Nanobody side chains against a Caldilineaceae DUF4258 protein

The site on this DUF4258 domain-containing protein from Caldilineaceae posed a problem of mixed chemistry. Arginines projected from a helical region, while the neighboring strands and loops interspersed glutamates with hydrophobic residues. A binder had to accommodate both signs of charge as well as the nonpolar surface between them.

Target sequence: MTVKFTLHASRRMVQRRVSEQVVLDTIDSPDDIVIGEMGESIAIRRHLRDEIRVVYEENPDGVYVVFTVIRTRISEQGDD

Starting nanobody (VHH): QVQLQESGGGLVQAGGSLRLSCAASGRTFDIFLMGWFRQAPGKEREFVAAIFLDFGSTKYVDSVKGRFTISRDNSKNTVYLEMNSLKPEDTAVYYCGALVFDDDGRSPEDLTTYWGQGTQVTVSS

All structures and binding changes here came from a computational model of the interface, and none was measured. Numbering runs sequentially along each chain, without an antibody scheme. Every swap was made in the nanobody, and each mutant was built from and compared with the best design so far, called the incumbent.

1. L99R/G105L was expected to bind the target more tightly than the starting design. In CDR3, Leu99 had rested against the target's Met38 and Glu40. Arg99 kept the Met38 contact and formed salt bridges with Glu37 and Glu40, a natural match for that acidic patch. Leu105 packed against the target's Arg12 and Gln15, where glycine had offered almost nothing. Either swap could have supplied the gain, and both were carried forward.

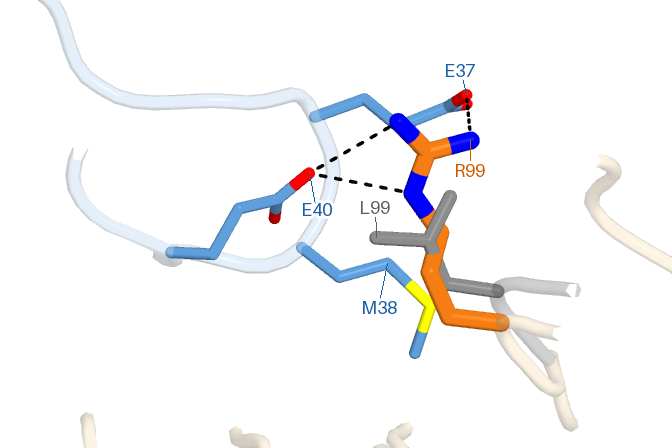
L99R beside target Glu37, Met38 and Glu40, with the old side chain gray, the new one orange and target residues blue. Only one of the repeated predictions is pictured each time, with dashes for its possible hydrogen bonds; a bond that most other predictions lack is treated as absent in the text.

2. The model indicated that F101L strengthened the interface. Phe101 in CDR3 had lain against the target's His8 and Phe67, and leucine kept both while also reaching Thr68. The smaller, more flexible side chain may have fitted this spot better, although the binder's Asp103 lost a salt bridge to target Arg11. This mutant became the incumbent.

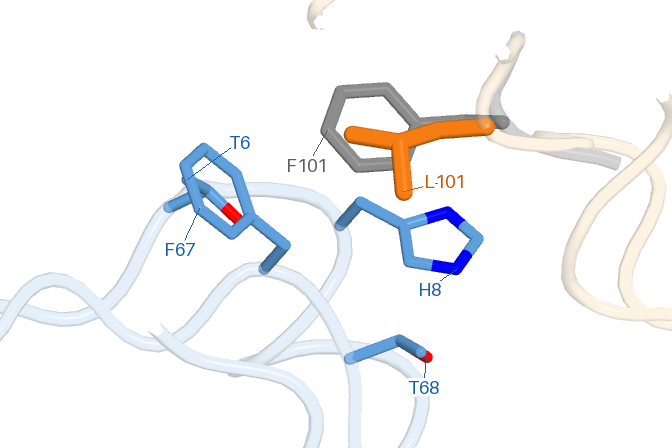
F101L with target Thr6, His8, Phe67 and Thr68.

3. S107Y came out as the weaker predicted binder. Ser107 in CDR3 had made a backbone hydrogen bond with the target's Arg12, whereas tyrosine found no lasting contact. In CDR2, Phe55 also came away from target Glu57, Asn59 and Pro60, suggesting a wider shift in the pose. The swap was dropped.

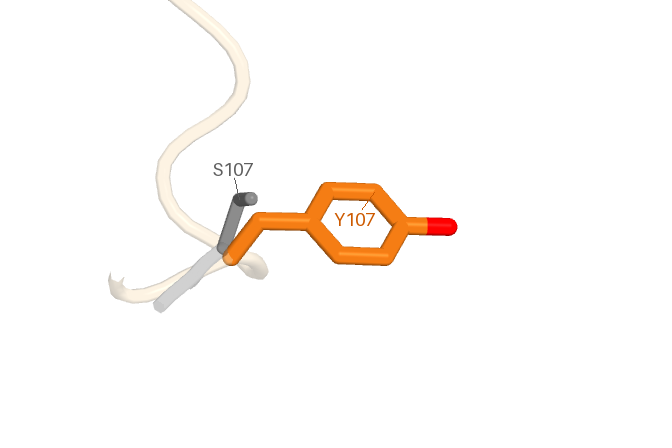
S107Y, with the old binder laid onto the new pose and no target residue near enough to draw.

4. F32K/F52L was expected to bind far more weakly than the incumbent. Lys32 in CDR1 still touched the target's Phe67, but put a charge where one ring had met another. Leu52 in CDR2 kept target Glu57 and Phe67 but fell short of Glu40, and the binder's Phe55 lost Pro60 and Phe67. Aromatic packing around Phe67 seemed to have loosened, and neither swap was kept.

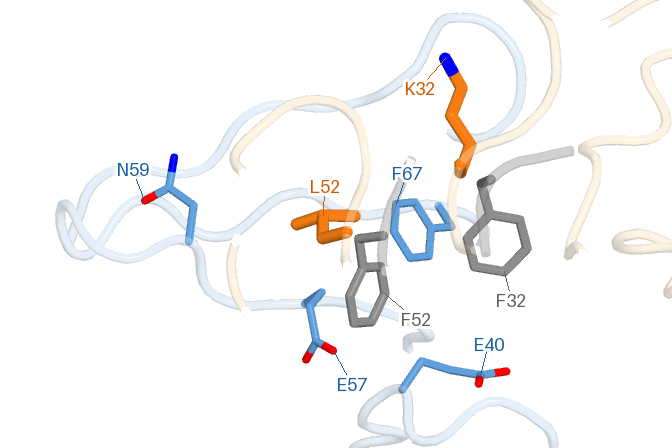
F32K/F52L with target Glu40, Glu57, Asn59 and Phe67.

5. According to the model, S57K/P108D strengthened the interface. The binder's Ser57, in CDR2, had only grazed the target. The longer, positive lysine packed along target Glu57, formed a salt bridge with it and hydrogen-bonded to the Glu58 backbone. Asp108 in CDR3 stayed as marginal to target Arg16 as proline had been. The contacts pointed to the lysine, though it was not tested alone, and both swaps entered the incumbent.

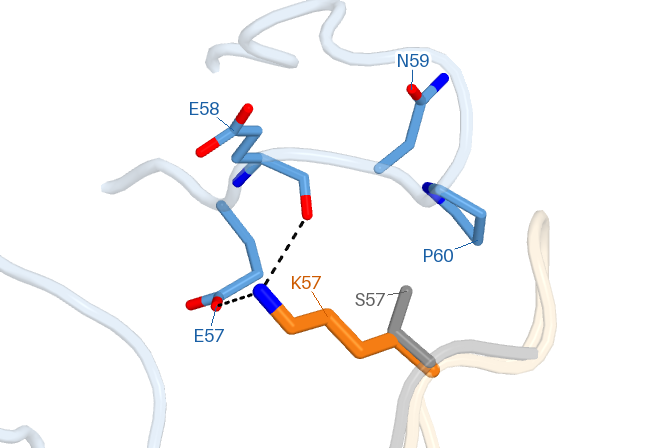
S57K with target Glu57, Glu58, Asn59 and Pro60.

6. F55T/R99S gave a much weaker binder in the prediction. The binder's Phe55 had spread across target Glu57, Asn59, Pro60, Val65 and Phe67, and threonine retained only Asn59. Ser99, short and neutral, gave up the salt bridges with target Glu37 and Glu40. New contacts elsewhere, including some with Met38, apparently could not replace both a broad ring and a matched charge. The incumbent stood.

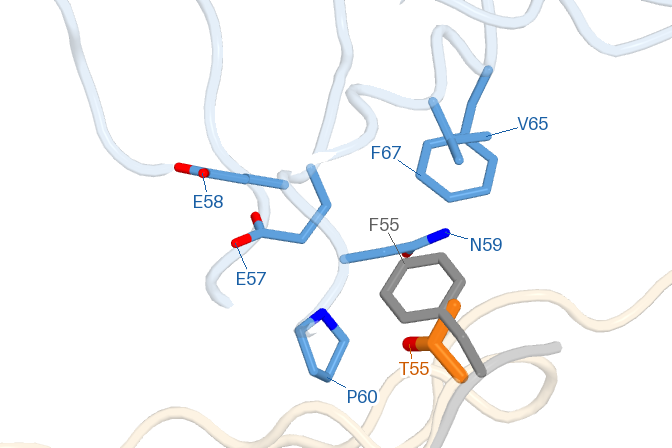
F55T with target Glu57, Asn59, Pro60, Val65 and Phe67.

7. L33F/D103N was predicted to bind far less tightly. In CDR1, Phe33 added target Gly39 to the Met38 and Glu40 contacts of leucine, but the binder's Phe52 lost Glu40, perhaps crowded by the new ring. In CDR3, Asn103 lacked the hydrogen bond that aspartate had made with target His8. The cost could not be divided between the swaps, and both were discarded.

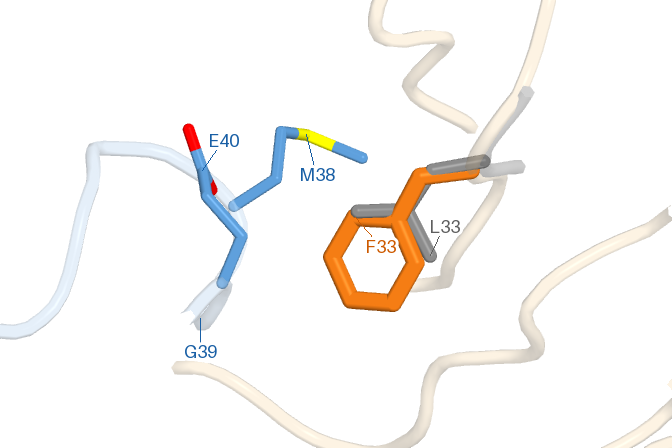
L33F with target Met38, Gly39 and Glu40.

8. In the model, F55L/S107A weakened the interface. Leu55 still met the target's Glu57, Val65 and Phe67 but missed Asn59 and Pro60, so it preserved hydrophobic character without the coverage of the ring. Ala107 lost the backbone hydrogen bond to target Arg12. Either loss could have mattered, and the incumbent was retained.

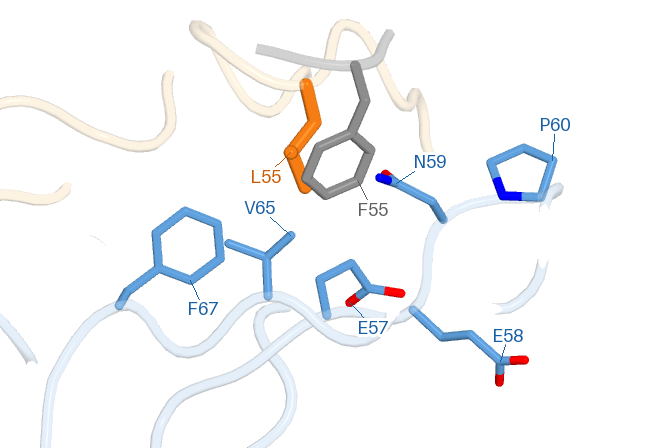
F55L with target Glu57, Asn59, Pro60, Val65 and Phe67.

9. L105Y was predicted to be neither stronger nor weaker than the incumbent. Leu105 had packed against the target's Arg12 and made a backbone hydrogen bond with Gln15, while tyrosine held no consistent contact. The contacts did not explain why this cost so little, but the position appeared to be a minor part of the interface. Leucine stayed.

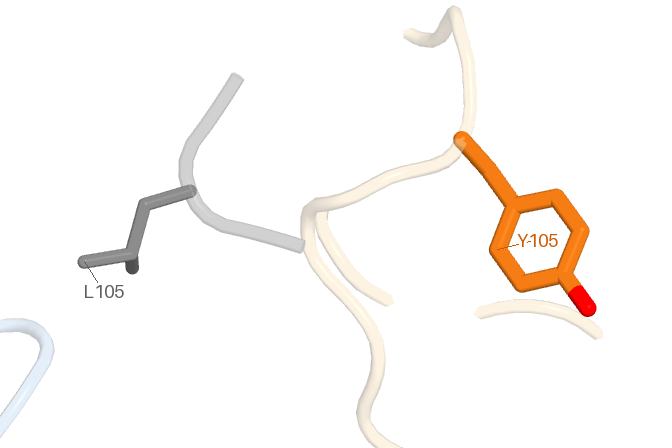
L105Y, with the old binder laid onto the new pose and no target residue in drawing range.

10. L101T/D104E was expected to bind about as tightly as the incumbent. Thr101 lay against the target's His8, Phe67 and Thr68, consistent with a compact side chain sufficing there. Glu104 lost the backbone hydrogen bond that Asp104 had made with target Arg12, but the binder's residues 103 and 105 gained such bonds, possibly in compensation. Neither swap was adopted.

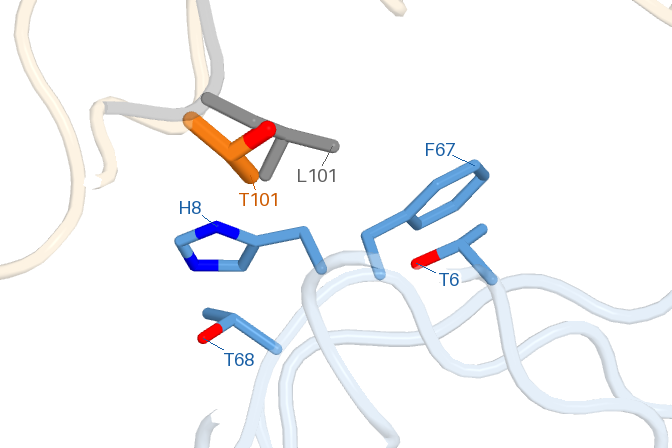
L101T with target Thr6, His8, Phe67 and Thr68.

11. The model had F55R weakening the interface. Arginine formed a salt bridge with the target's Asp61 and packed against Asn59, Val63 and Val65, but left Glu57, Pro60 and Phe67. It also brought its positive charge close to target Lys4. Even with a new salt bridge from the binder's Asp54 to that lysine, ion pairs seemed a poor exchange for the ring's packing. Phe55 remained.

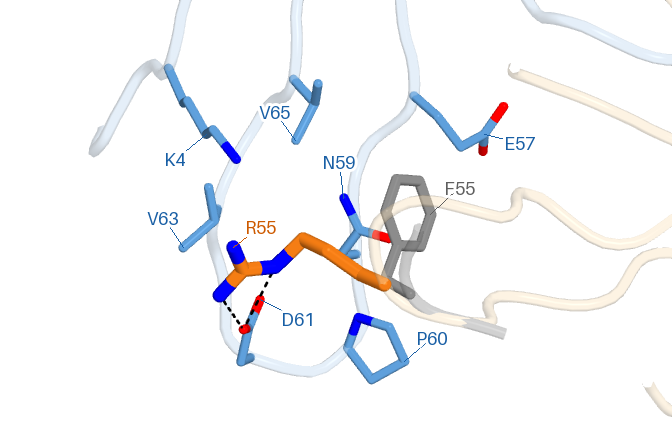
F55R with target Lys4, Glu57, Asn59, Pro60, Asp61, Val63 and Val65.

12. D102N/L111I, both in CDR3, yielded the stronger predicted binder. Asn102 kept the backbone hydrogen bond with the target's Arg12 and added one with His8. Ile111 sat against target Val55 and Thr68 just as leucine had, and the binder's Ala50 gained contact with Met38. These conservative swaps may have adjusted how the loop was seated, though neither was isolated. The pair was carried forward.

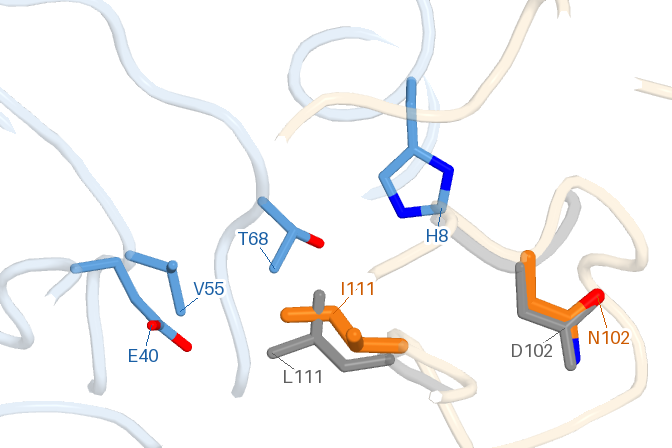
D102N/L111I with target His8, Glu40, Val55 and Thr68.

13. F55T on its own was expected to bind more weakly than the new incumbent. Threonine hydrogen-bonded to the target's Asn59 and packed against it, but abandoned Glu57, Pro60, Val65 and Phe67. A small polar group apparently could not stand in for a broad nonpolar face, and it was rejected. The larger drop in mutant 6 suggested that R99S had carried its own cost, although the backgrounds differed.

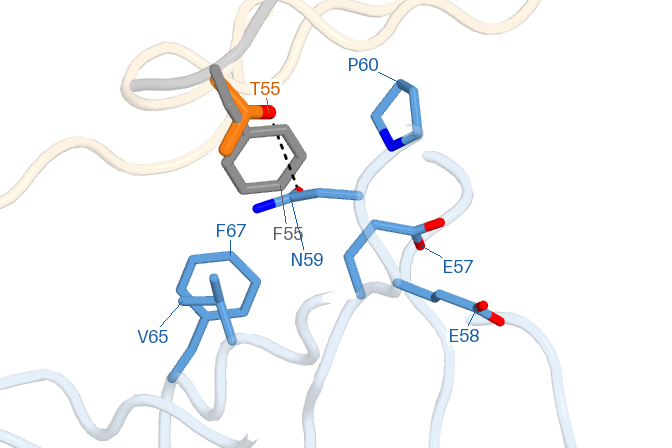
F55T with target Glu57, Asn59, Pro60, Val65 and Phe67.

14. By the model's account, K59T/L105Q weakened the interface. The binder's Lys59, in CDR2, had reached both the target's Gly39 backbone and the Glu57 carboxylate, and the short, neutral threonine reached neither. Gln105 only brushed target Arg12 and Gln15, losing leucine's packing and backbone hydrogen bonds. Since position 105 had tolerated tyrosine, the missing lysine was the likelier cause, though this was unproven. Both swaps were set aside.

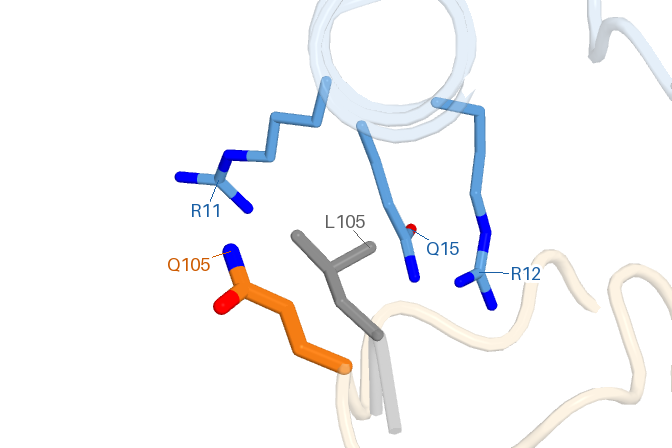
L105Q with target Arg11, Arg12 and Gln15.

15. F52L alone made a far weaker binder in the prediction. Leucine again kept the target's Glu57 and Phe67 but lost Glu40. Nearby, the binder's Ala50 lost target Met38, Phe55 lost Phe67, and Lys57 stopped packing against Glu57. The Phe52 ring thus seemed to support the seating of much of CDR2, and its removal could have accounted for the large drop in mutant 4. It was retained.

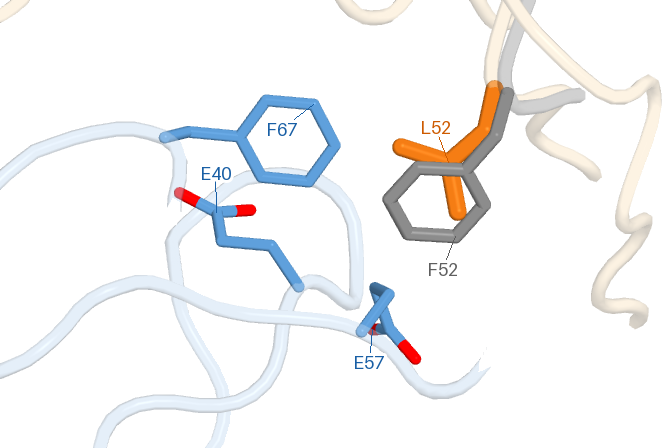
F52L with target Glu40, Glu57 and Phe67.

16. F32I/L105I was expected to bind less tightly than the incumbent. Ile32 still met the target's Phe67, though without an aromatic face. Ile105 kept a backbone hydrogen bond with target Gln15 but lost Arg11 and Arg12, and the binder's Arg99 no longer packed against Glu40. The branched side chains may have fitted less well at either position, and neither was kept.

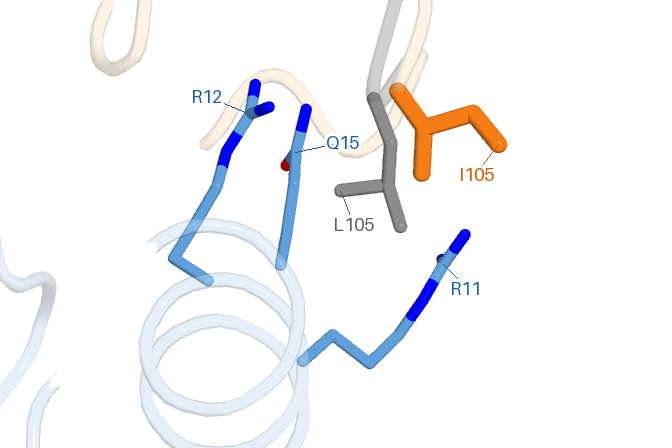
L105I with target Arg11, Arg12 and Gln15.

17. The model indicated that S107Y, on this later incumbent, left the interface about as strong. Unlike in mutant 3, Tyr107 preserved the backbone hydrogen bond with the target's Arg12. The binder's Asp108 also gained a salt bridge and a backbone hydrogen bond with target Arg16. The effect of tyrosine therefore seemed to depend on the surrounding residues. With no clear gain, serine stayed.

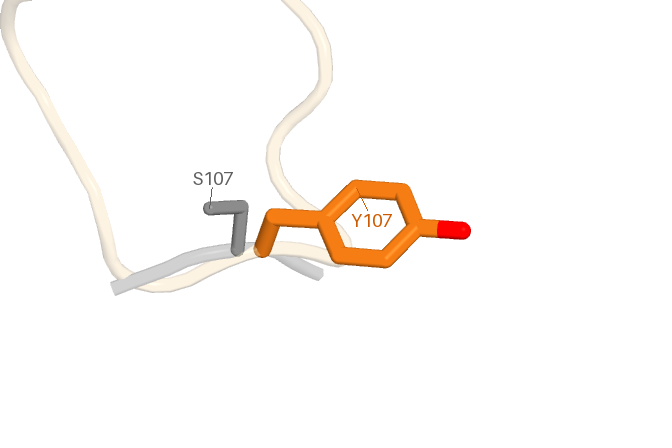
S107Y, with no target residue close enough to be drawn.

The best design overall was mutant 12, carrying S57K/L99R/F101L/D102N/G105L/P108D/L111I. It was predicted to bind far better than the starting nanobody, and its interface was modelled with confidence.

Final sequence: QVQLQESGGGLVQAGGSLRLSCAASGRTFDIFLMGWFRQAPGKEREFVAAIFLDFGKTKYVDSVKGRFTISRDNSKNTVYLEMNSLKPEDTAVYYCGARVLNDDLRSDEDITTYWGQGTQVTVSS

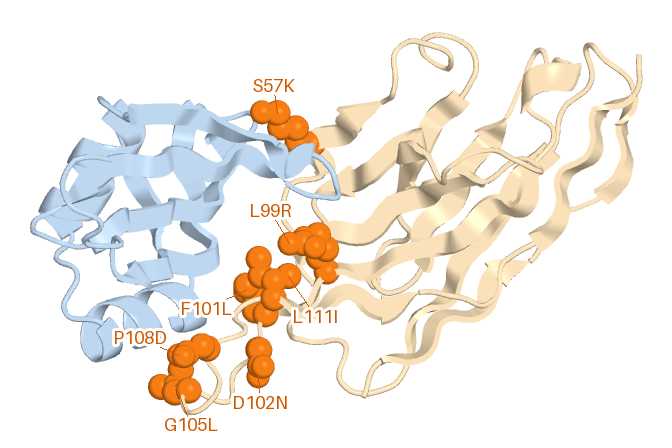
The whole final complex, with the target pale blue, the binder pale orange and side chains that differ from the start as orange spheres.

The predictions favored broad aromatic coverage of the target surface around Phe67, supplied by the binder's Phe52 and Phe55, with Phe32 alongside on less direct evidence. Beside these rings they favored long, positive side chains: binder Arg99 facing target Glu37 and Glu40, and binder Lys57 and Lys59 facing target Glu57. That support came from combined swaps. Near target His8 and Phe67, leucine at binder position 101 was preferred to phenylalanine.

Along the target's helical region, the favored design made CDR3 backbone hydrogen bonds with His8, Arg12 and Gln15. Its Asp110, never varied, paired with target Arg12 and Arg16, and its Ile111 covered Val55 and Thr68. The predictions argued against leucine at binder position 52, against smaller or positively charged replacements for Phe55 and, more tentatively, against short neutral residues at 59 or 99 and the L33F/D103N pair. Tyrosine at 105 or 107 brought no predicted benefit.